Researcher: The target is the bacterial regulator of nucleoside diphosphate kinase: MSRPQILLTVEDYNRLRALLTSRVAQYVSGSERLAELRTELQRARVVESGEVPADVVTMNSIITFRDLDTDELETYMLVYPGDADISKGRLSVLAPIGTAILGFRVGDEVRWGVPVGWRKLRIETLVYQPERGGTDVLAEADLYQSSI

The starting design is a nanobody: QVQLVETGGGLVQAGGSLRLSCAASGRTSGIDAMAWFRQAPGTEREFVALIVPHDITIYADSVKGRFVISRDNDKNMAYLQMNSLKSEDTAIYYCGAGDLNVPGAPNPTRNPTYWGQGTQVTVSS

Predicted complex (target, then binder):
């Protein structure tokens, strides 16, 4: 089974490591999930925020993903646990789906464990990436220029 | 298929407030992302604010804490409340819209599928 290396910014890596050692993280999530995320962090490729590819899921990104079993699309913001509120579209990085998508790229198919087996999703759109969102210029404005 | 019309622009004193509205018409049933952009003279158009499903909002750093995006899905309207306006907020403000459920759809923070024609906001000293 392929275990692709996830990509993280230095800032996200440092904050996620701090999260994993906090007592709040263990209280909110089981030790198995924390160990899983810890393993992924140890294998992660860490890059500067300015060097992260524009299609990588980072903390506080807004992502649309497709559940490949139901063909349904969902849009969520990936957040740290203290900001989580699924009813407001804020998905904790410690939730199963959140852990599964962190550091992957648009077009990637990932899976996560559910009580009755495994589900698969595809990362369809990175609607917003903090590392690019506030400074993105509409340089690819072909649709804007050609839509009259 | 979708037409966007911005209203509410005008002249306002620095420190003042202004509320922009964006009315969407046409085949709006798939529209689930609404955004505001602006373009000042001599600059490239820049992202201002985005609202997506679950009312998740994102703001450019230059407006965070001063601007509030909202929407009324029943009326197919998006709003931009602009407070504590500064001279550097002077620009043409554009409404953008998109459907996040279409595979391959353009990123709404960069190039939404639909654009309005813009409304001028001028902030005087």

How does it sit?

Modeller: Numbering runs sequentially along each chain, not by an antibody scheme. In binder CDR2, V52, I56 and I58 gather around target I62, P53 meets target T75, and H54 lies against the target's K88–G89 loop. In CDR3, L100, N107 and P108 meet target V127. All structures and outcomes here are computed, and none is confirmed by experiment.

Researcher: The first round is H54F, replacing the binder histidine against target K88 and G89. Is it worth pursuing for binding?

Modeller: No, it is predicted to bind far worse, with no reliable placement on the target. Phenylalanine keeps a flat ring but is larger and cannot hydrogen bond, which may suit this loop poorly.

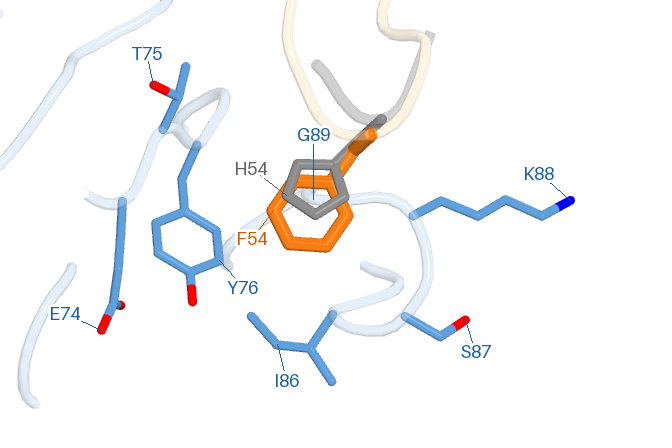
Binder H54F near target T75, K88 and G89, with the old side chain gray, the new one orange and target residues blue. In every panel, a dashed line is a polar contact in that particular model; the text follows the consensus of the predictions, so the two can differ.

Researcher: Suppose someone swaps in H54Q, at that same loop contact. Is that an upgrade?

Modeller: No, a predicted downgrade, again without a dependable pose. Glutamine can hydrogen bond, so polarity alone seems insufficient; histidine's shape may matter too.

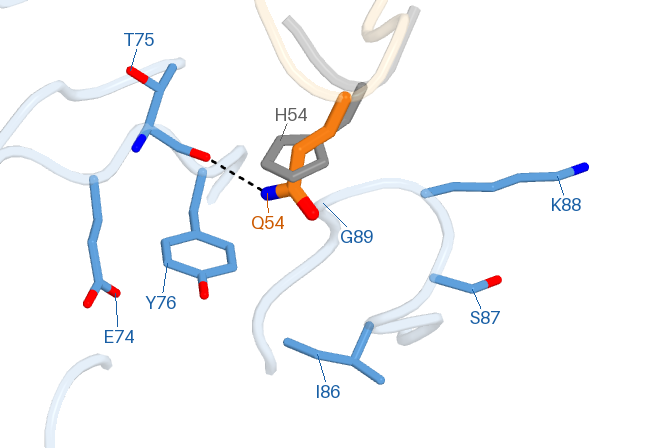
Binder H54Q near target T75, K88 and G89.

Researcher: Binder I58 rests on target I62 and Y128, while N111 grazes target E140 and Y144. Does I58S/N111G improve recognition?

Modeller: No, predicted recognition worsens sharply, and the placement becomes uncertain. Serine may be a poor partner for those hydrophobic side chains, but the two substitutions cannot be separated.

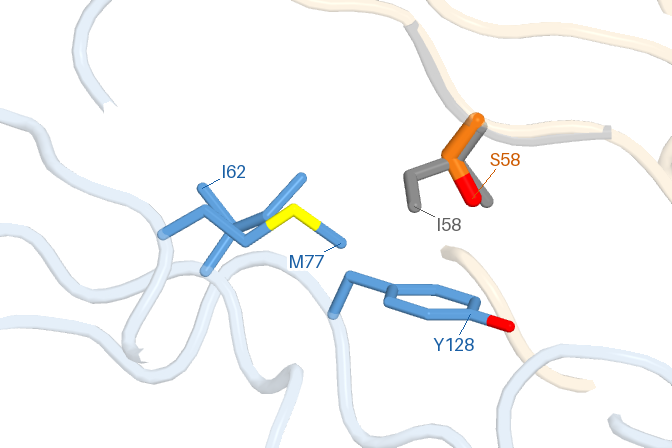
Binder I58S, overlaid on the parent's pose, near target I62 and Y128.

Researcher: With just I58T at that I62 and Y128 contact, would the binder hold on more firmly?

Modeller: No, less firmly by prediction, and no convincing pose emerges. Threonine is branched like isoleucine, but its hydroxyl may be costly to bury there.

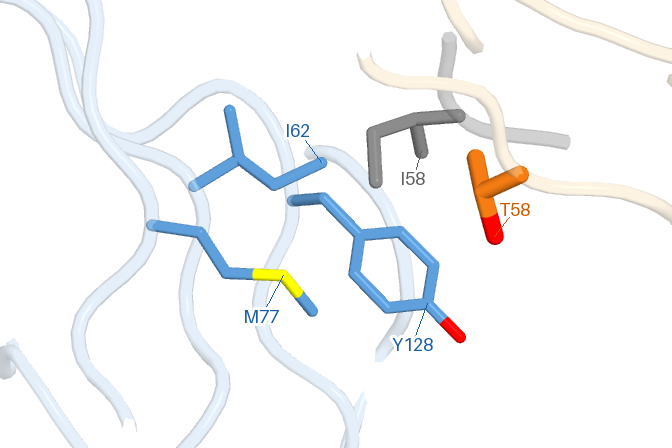
Binder I58T near target I62 and Y128.

Researcher: Does I58V, facing the same pair, bind less or more avidly than the parent sequence?

Modeller: About equally, as modelled, so the starting design stays. Valine keeps target Y128 but loses I62. It is close to threonine in shape, which supports the hydroxyl being threonine's problem.

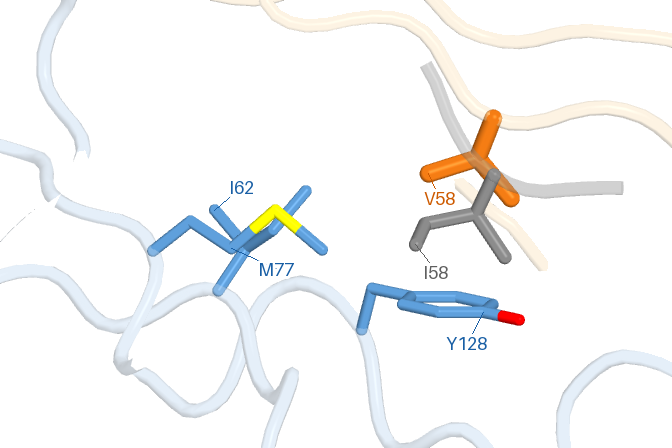
Binder I58V near target I62 and Y128.

Researcher: Binder N101 in CDR3 leans on target L73. Is N101S worth pursuing?

Modeller: Yes, it is predicted to bind better and becomes the parent sequence. Serine only brushes target R66 and L73, while binder F47 gains contact with target G134, and H54 with target Y76. The smaller residue may let other parts settle closer.

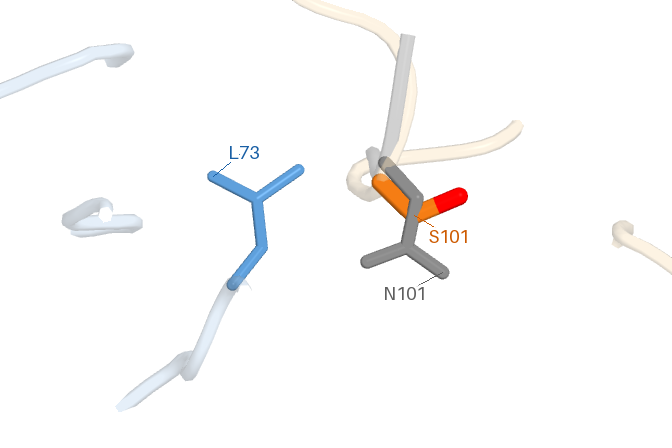
Binder N101S beside target L73.

Researcher: Suppose S101V replaces that serine, which lightly meets target R66 and L73. An upgrade?

Modeller: No, a predicted downgrade. Valine finds no lasting contact, the binder shifts, and H54 loses a hydrogen bond that it makes to the target T75 backbone in the parent sequence. A branched, nonpolar side chain may disturb how CDR3 sits.

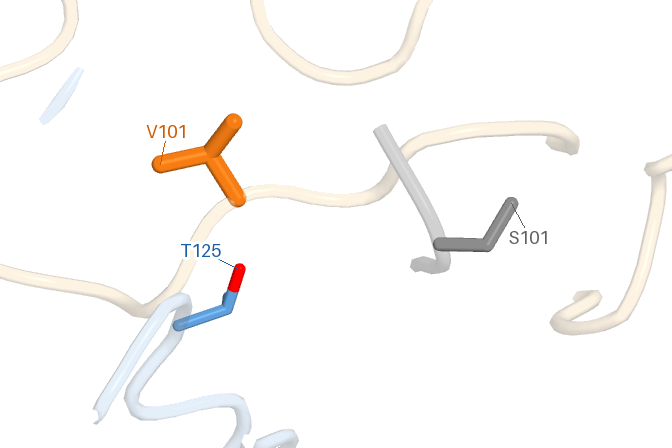
Binder S101V near target T125, with the earlier binder overlaid on the new pose.

Researcher: Binder I58 still lies on target I62 and Y128, and G104 skims target E124. Does I58T/G104S improve recognition?

Modeller: No, predicted recognition is much worse, with no trustworthy pose. I58T already hurts on its own in the starting design. Losing glycine's flexibility could add to that, but G104S is not isolated.

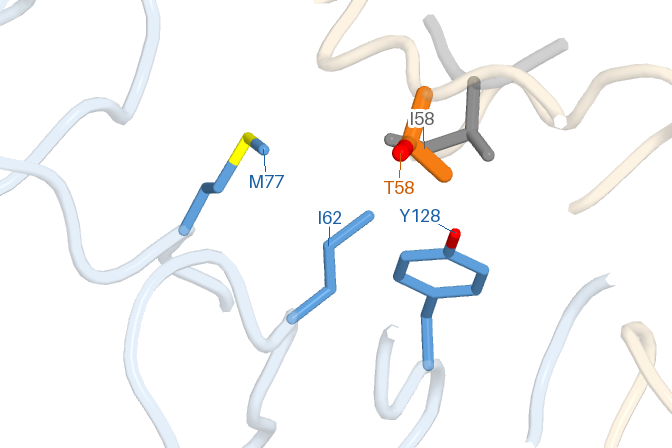
Binder I58T near target I62, M77 and Y128.

Researcher: Binder D32 in CDR1 has no consistent contact, and I56 nestles against target I62, Y76, M77 and G89. Would D32N/I56L hold on more firmly?

Modeller: Yes, more firmly in the prediction, and both substitutions are carried forward. The pose moves, yet L56 meets the same residues and N32 still makes no stable contact. Leucine might fit this largely hydrophobic patch better, or removing a negative charge might help; the contacts don't decide it.

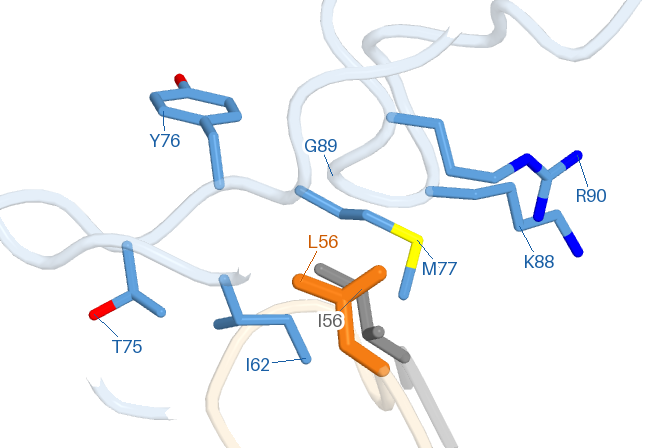
Binder I56L among target I62, Y76, M77 and G89.

Researcher: Binder P53 sits on target T75. Is P53M less or more avid than the parent sequence?

Modeller: Less avid, by prediction. Methionine still reaches T75, but the binder repositions. Proline's rigidity probably helps shape the turn that presents H54.

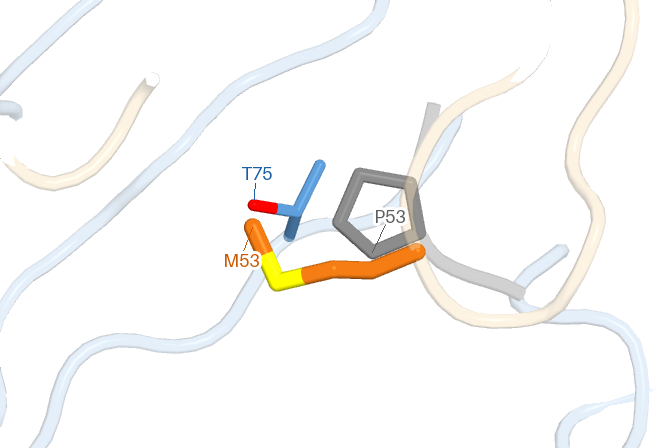
Binder P53M beside target T75.

Researcher: Binder H54 now bonds to the target T75 backbone and touches Y76, K88 and G89, while N111 has no regular partner. Is H54V/N111D worth pursuing?

Modeller: No, it is expected to bind far worse and has no credible pose. Valine cannot make histidine's side-chain hydrogen bond, a likely cause, though the added charge at 111 may contribute.

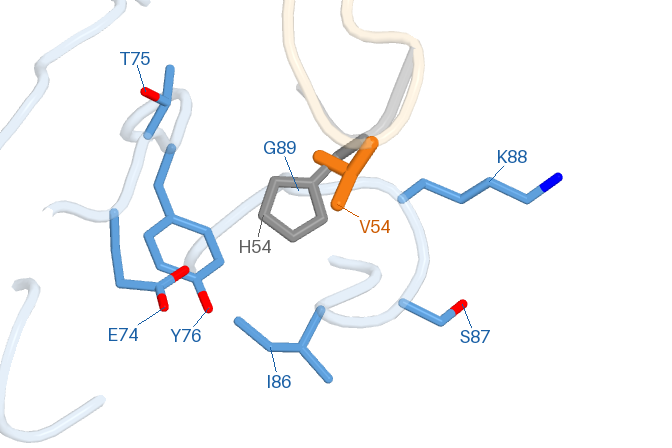
Binder H54V, overlaid on the parent's pose, near target T75, Y76, K88 and G89.

Researcher: Binder P103 makes glancing contact with target R66 and E124. Would swapping in P103H be an upgrade?

Modeller: No, the prediction is more of a wash, and proline stays. Histidine hydrogen bonds to E124 and the pose shifts. That bond may do little more than replace bonds to water.

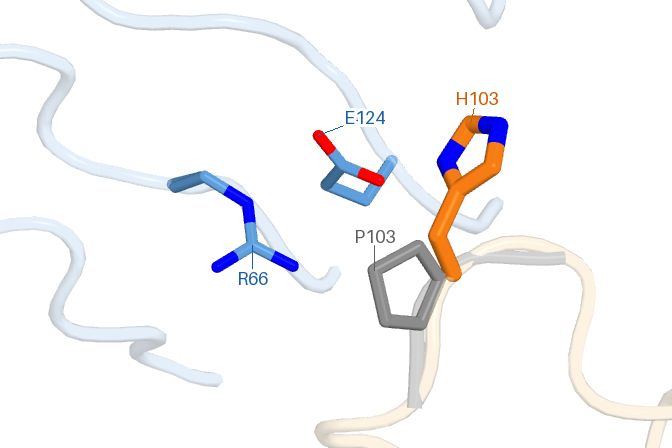
Binder P103H near target R66 and E124.

Researcher: Does P53T/N111I improve recognition? It changes the binder proline on target T75 and the unengaged asparagine.

Modeller: No, predicted recognition falls steeply. I111 gains target Y144, but T53 loses hold of T75. The binder shifts, H54 loses its backbone bond, and L56 leaves target G89. That fits proline organizing CDR2, although either substitution could drive the shift.

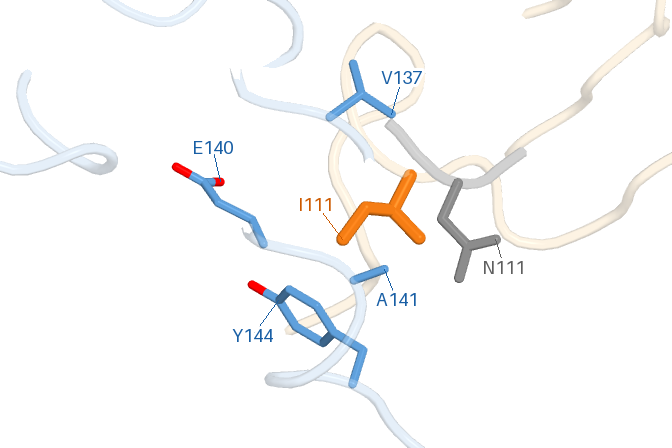
Binder N111I near target V137, E140, A141 and Y144.

Researcher: Binder I58 contacts target I62 and Y128, and P103 is just within reach of target R66 and E124. Would I58G/P103S hold on more firmly?

Modeller: Yes, more firmly as computed, making this the parent sequence. G58 keeps only faint contact, while S103 hydrogen bonds to R66. In the shifted pose, the binder Y59 backbone bonds to target Y128 and F47 meets target G133. H54 gives up target Y76, and N107 its bond to the target V127 backbone. Glycine may make room for a closer approach without burying a hydroxyl, but neither substitution can take the credit alone.

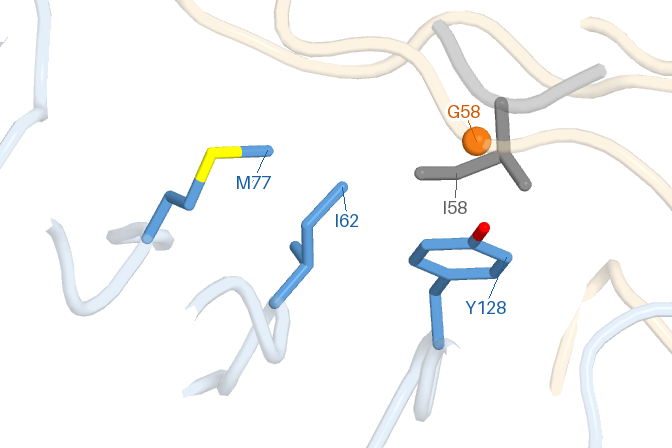
Binder I58G near target I62, M77 and Y128.

Researcher: Binder H54 bonds to target T75 and touches K88 and G89; L56 lies against target I62, Y76, M77 and R90. Is H54L/L56E less or more avid?

Modeller: Far less avid, by prediction, with no well-defined placement. Leucine removes histidine's hydrogen bond, and glutamate brings charge to a mostly hydrophobic patch, despite the nearby R90. Either could be responsible.

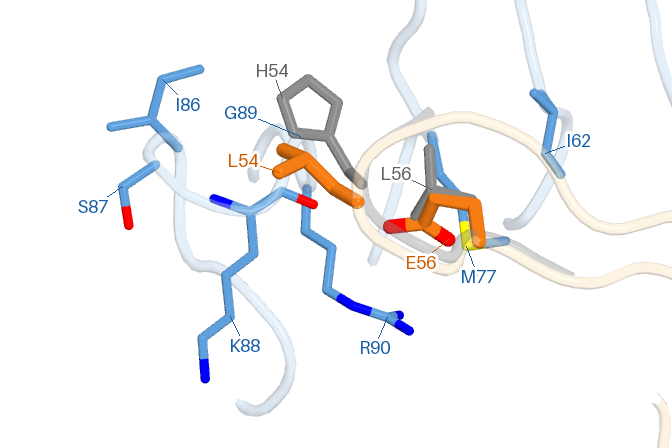
Binder H54L/L56E, overlaid on the parent's pose, near target I62, M77, K88, G89 and R90.

Researcher: Binder T57 grazes target I62 and M77, and S103 bonds to target R66. Is T57Y/S103W worth pursuing?

Modeller: No, it is predicted to bind worse. Y57 stays marginal, while W103 lies against R66 and bonds to target E124 instead. Trading away the R66 bond or adding bulk may be the cost, but the contacts don't settle it.

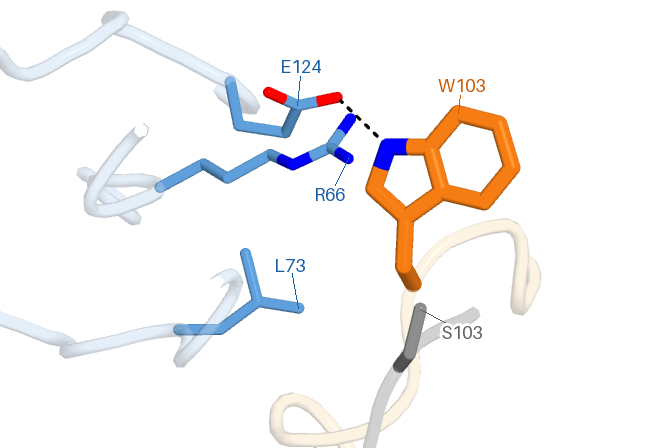
Binder S103W near target R66, L73 and E124.

Researcher: Which design comes out best overall?

Modeller: The one carrying D32N/I56L/I58G/N101S/P103S, which has a confidently modelled interface and is predicted to bind far better than the start: QVQLVETGGGLVQAGGSLRLSCAASGRTSGINAMAWFRQAPGTEREFVALIVPHDLTGYADSVKGRFVISRDNDKNMAYLQMNSLKSEDTAIYYCGAGDLSVSGAPNPTRNPTYWGQGTQVTVSS

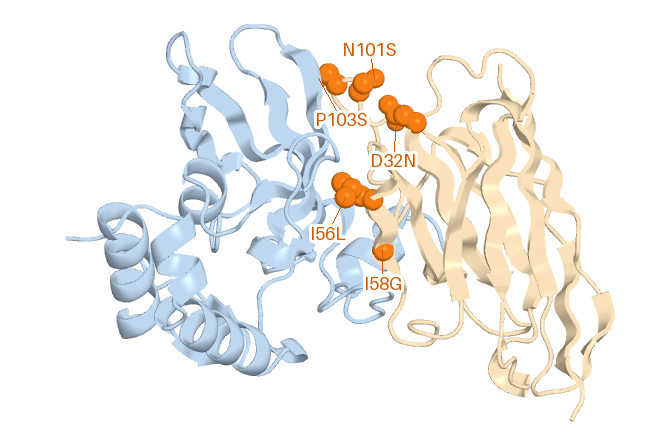
The whole final complex, with the target pale blue, the binder pale orange and side chains that differ from the start as orange spheres.

Researcher: So what does this target want from a binder?

Modeller: The predictions favor a CDR2 that keeps rigid P53 on target T75 and H54 bonded to that residue's backbone, beside K88 and G89. They favor nonpolar side chains at binder 52 and 56 over target I62, with L56 also covering Y76, M77 and R90. Target Y128 is met by binder F47, L50 and the Y59 backbone, with glycine at 58 in the best combination.

In CDR3, L100, N107 and P108 cover target V127, and N107 bonds to the target L126 backbone. Small, polar serine is favored at 101 and, together with G58, at 103, where it bonds to target R66.

The predictions argue against replacing P53 or H54, a hydroxyl at 58, and valine at 101. Less certainly, since they come paired with other substitutions, they disfavor charge at 56 and large aromatics at 57 and 103. A new contact alone does not ensure better predicted binding, especially if CDR2 loses its seat.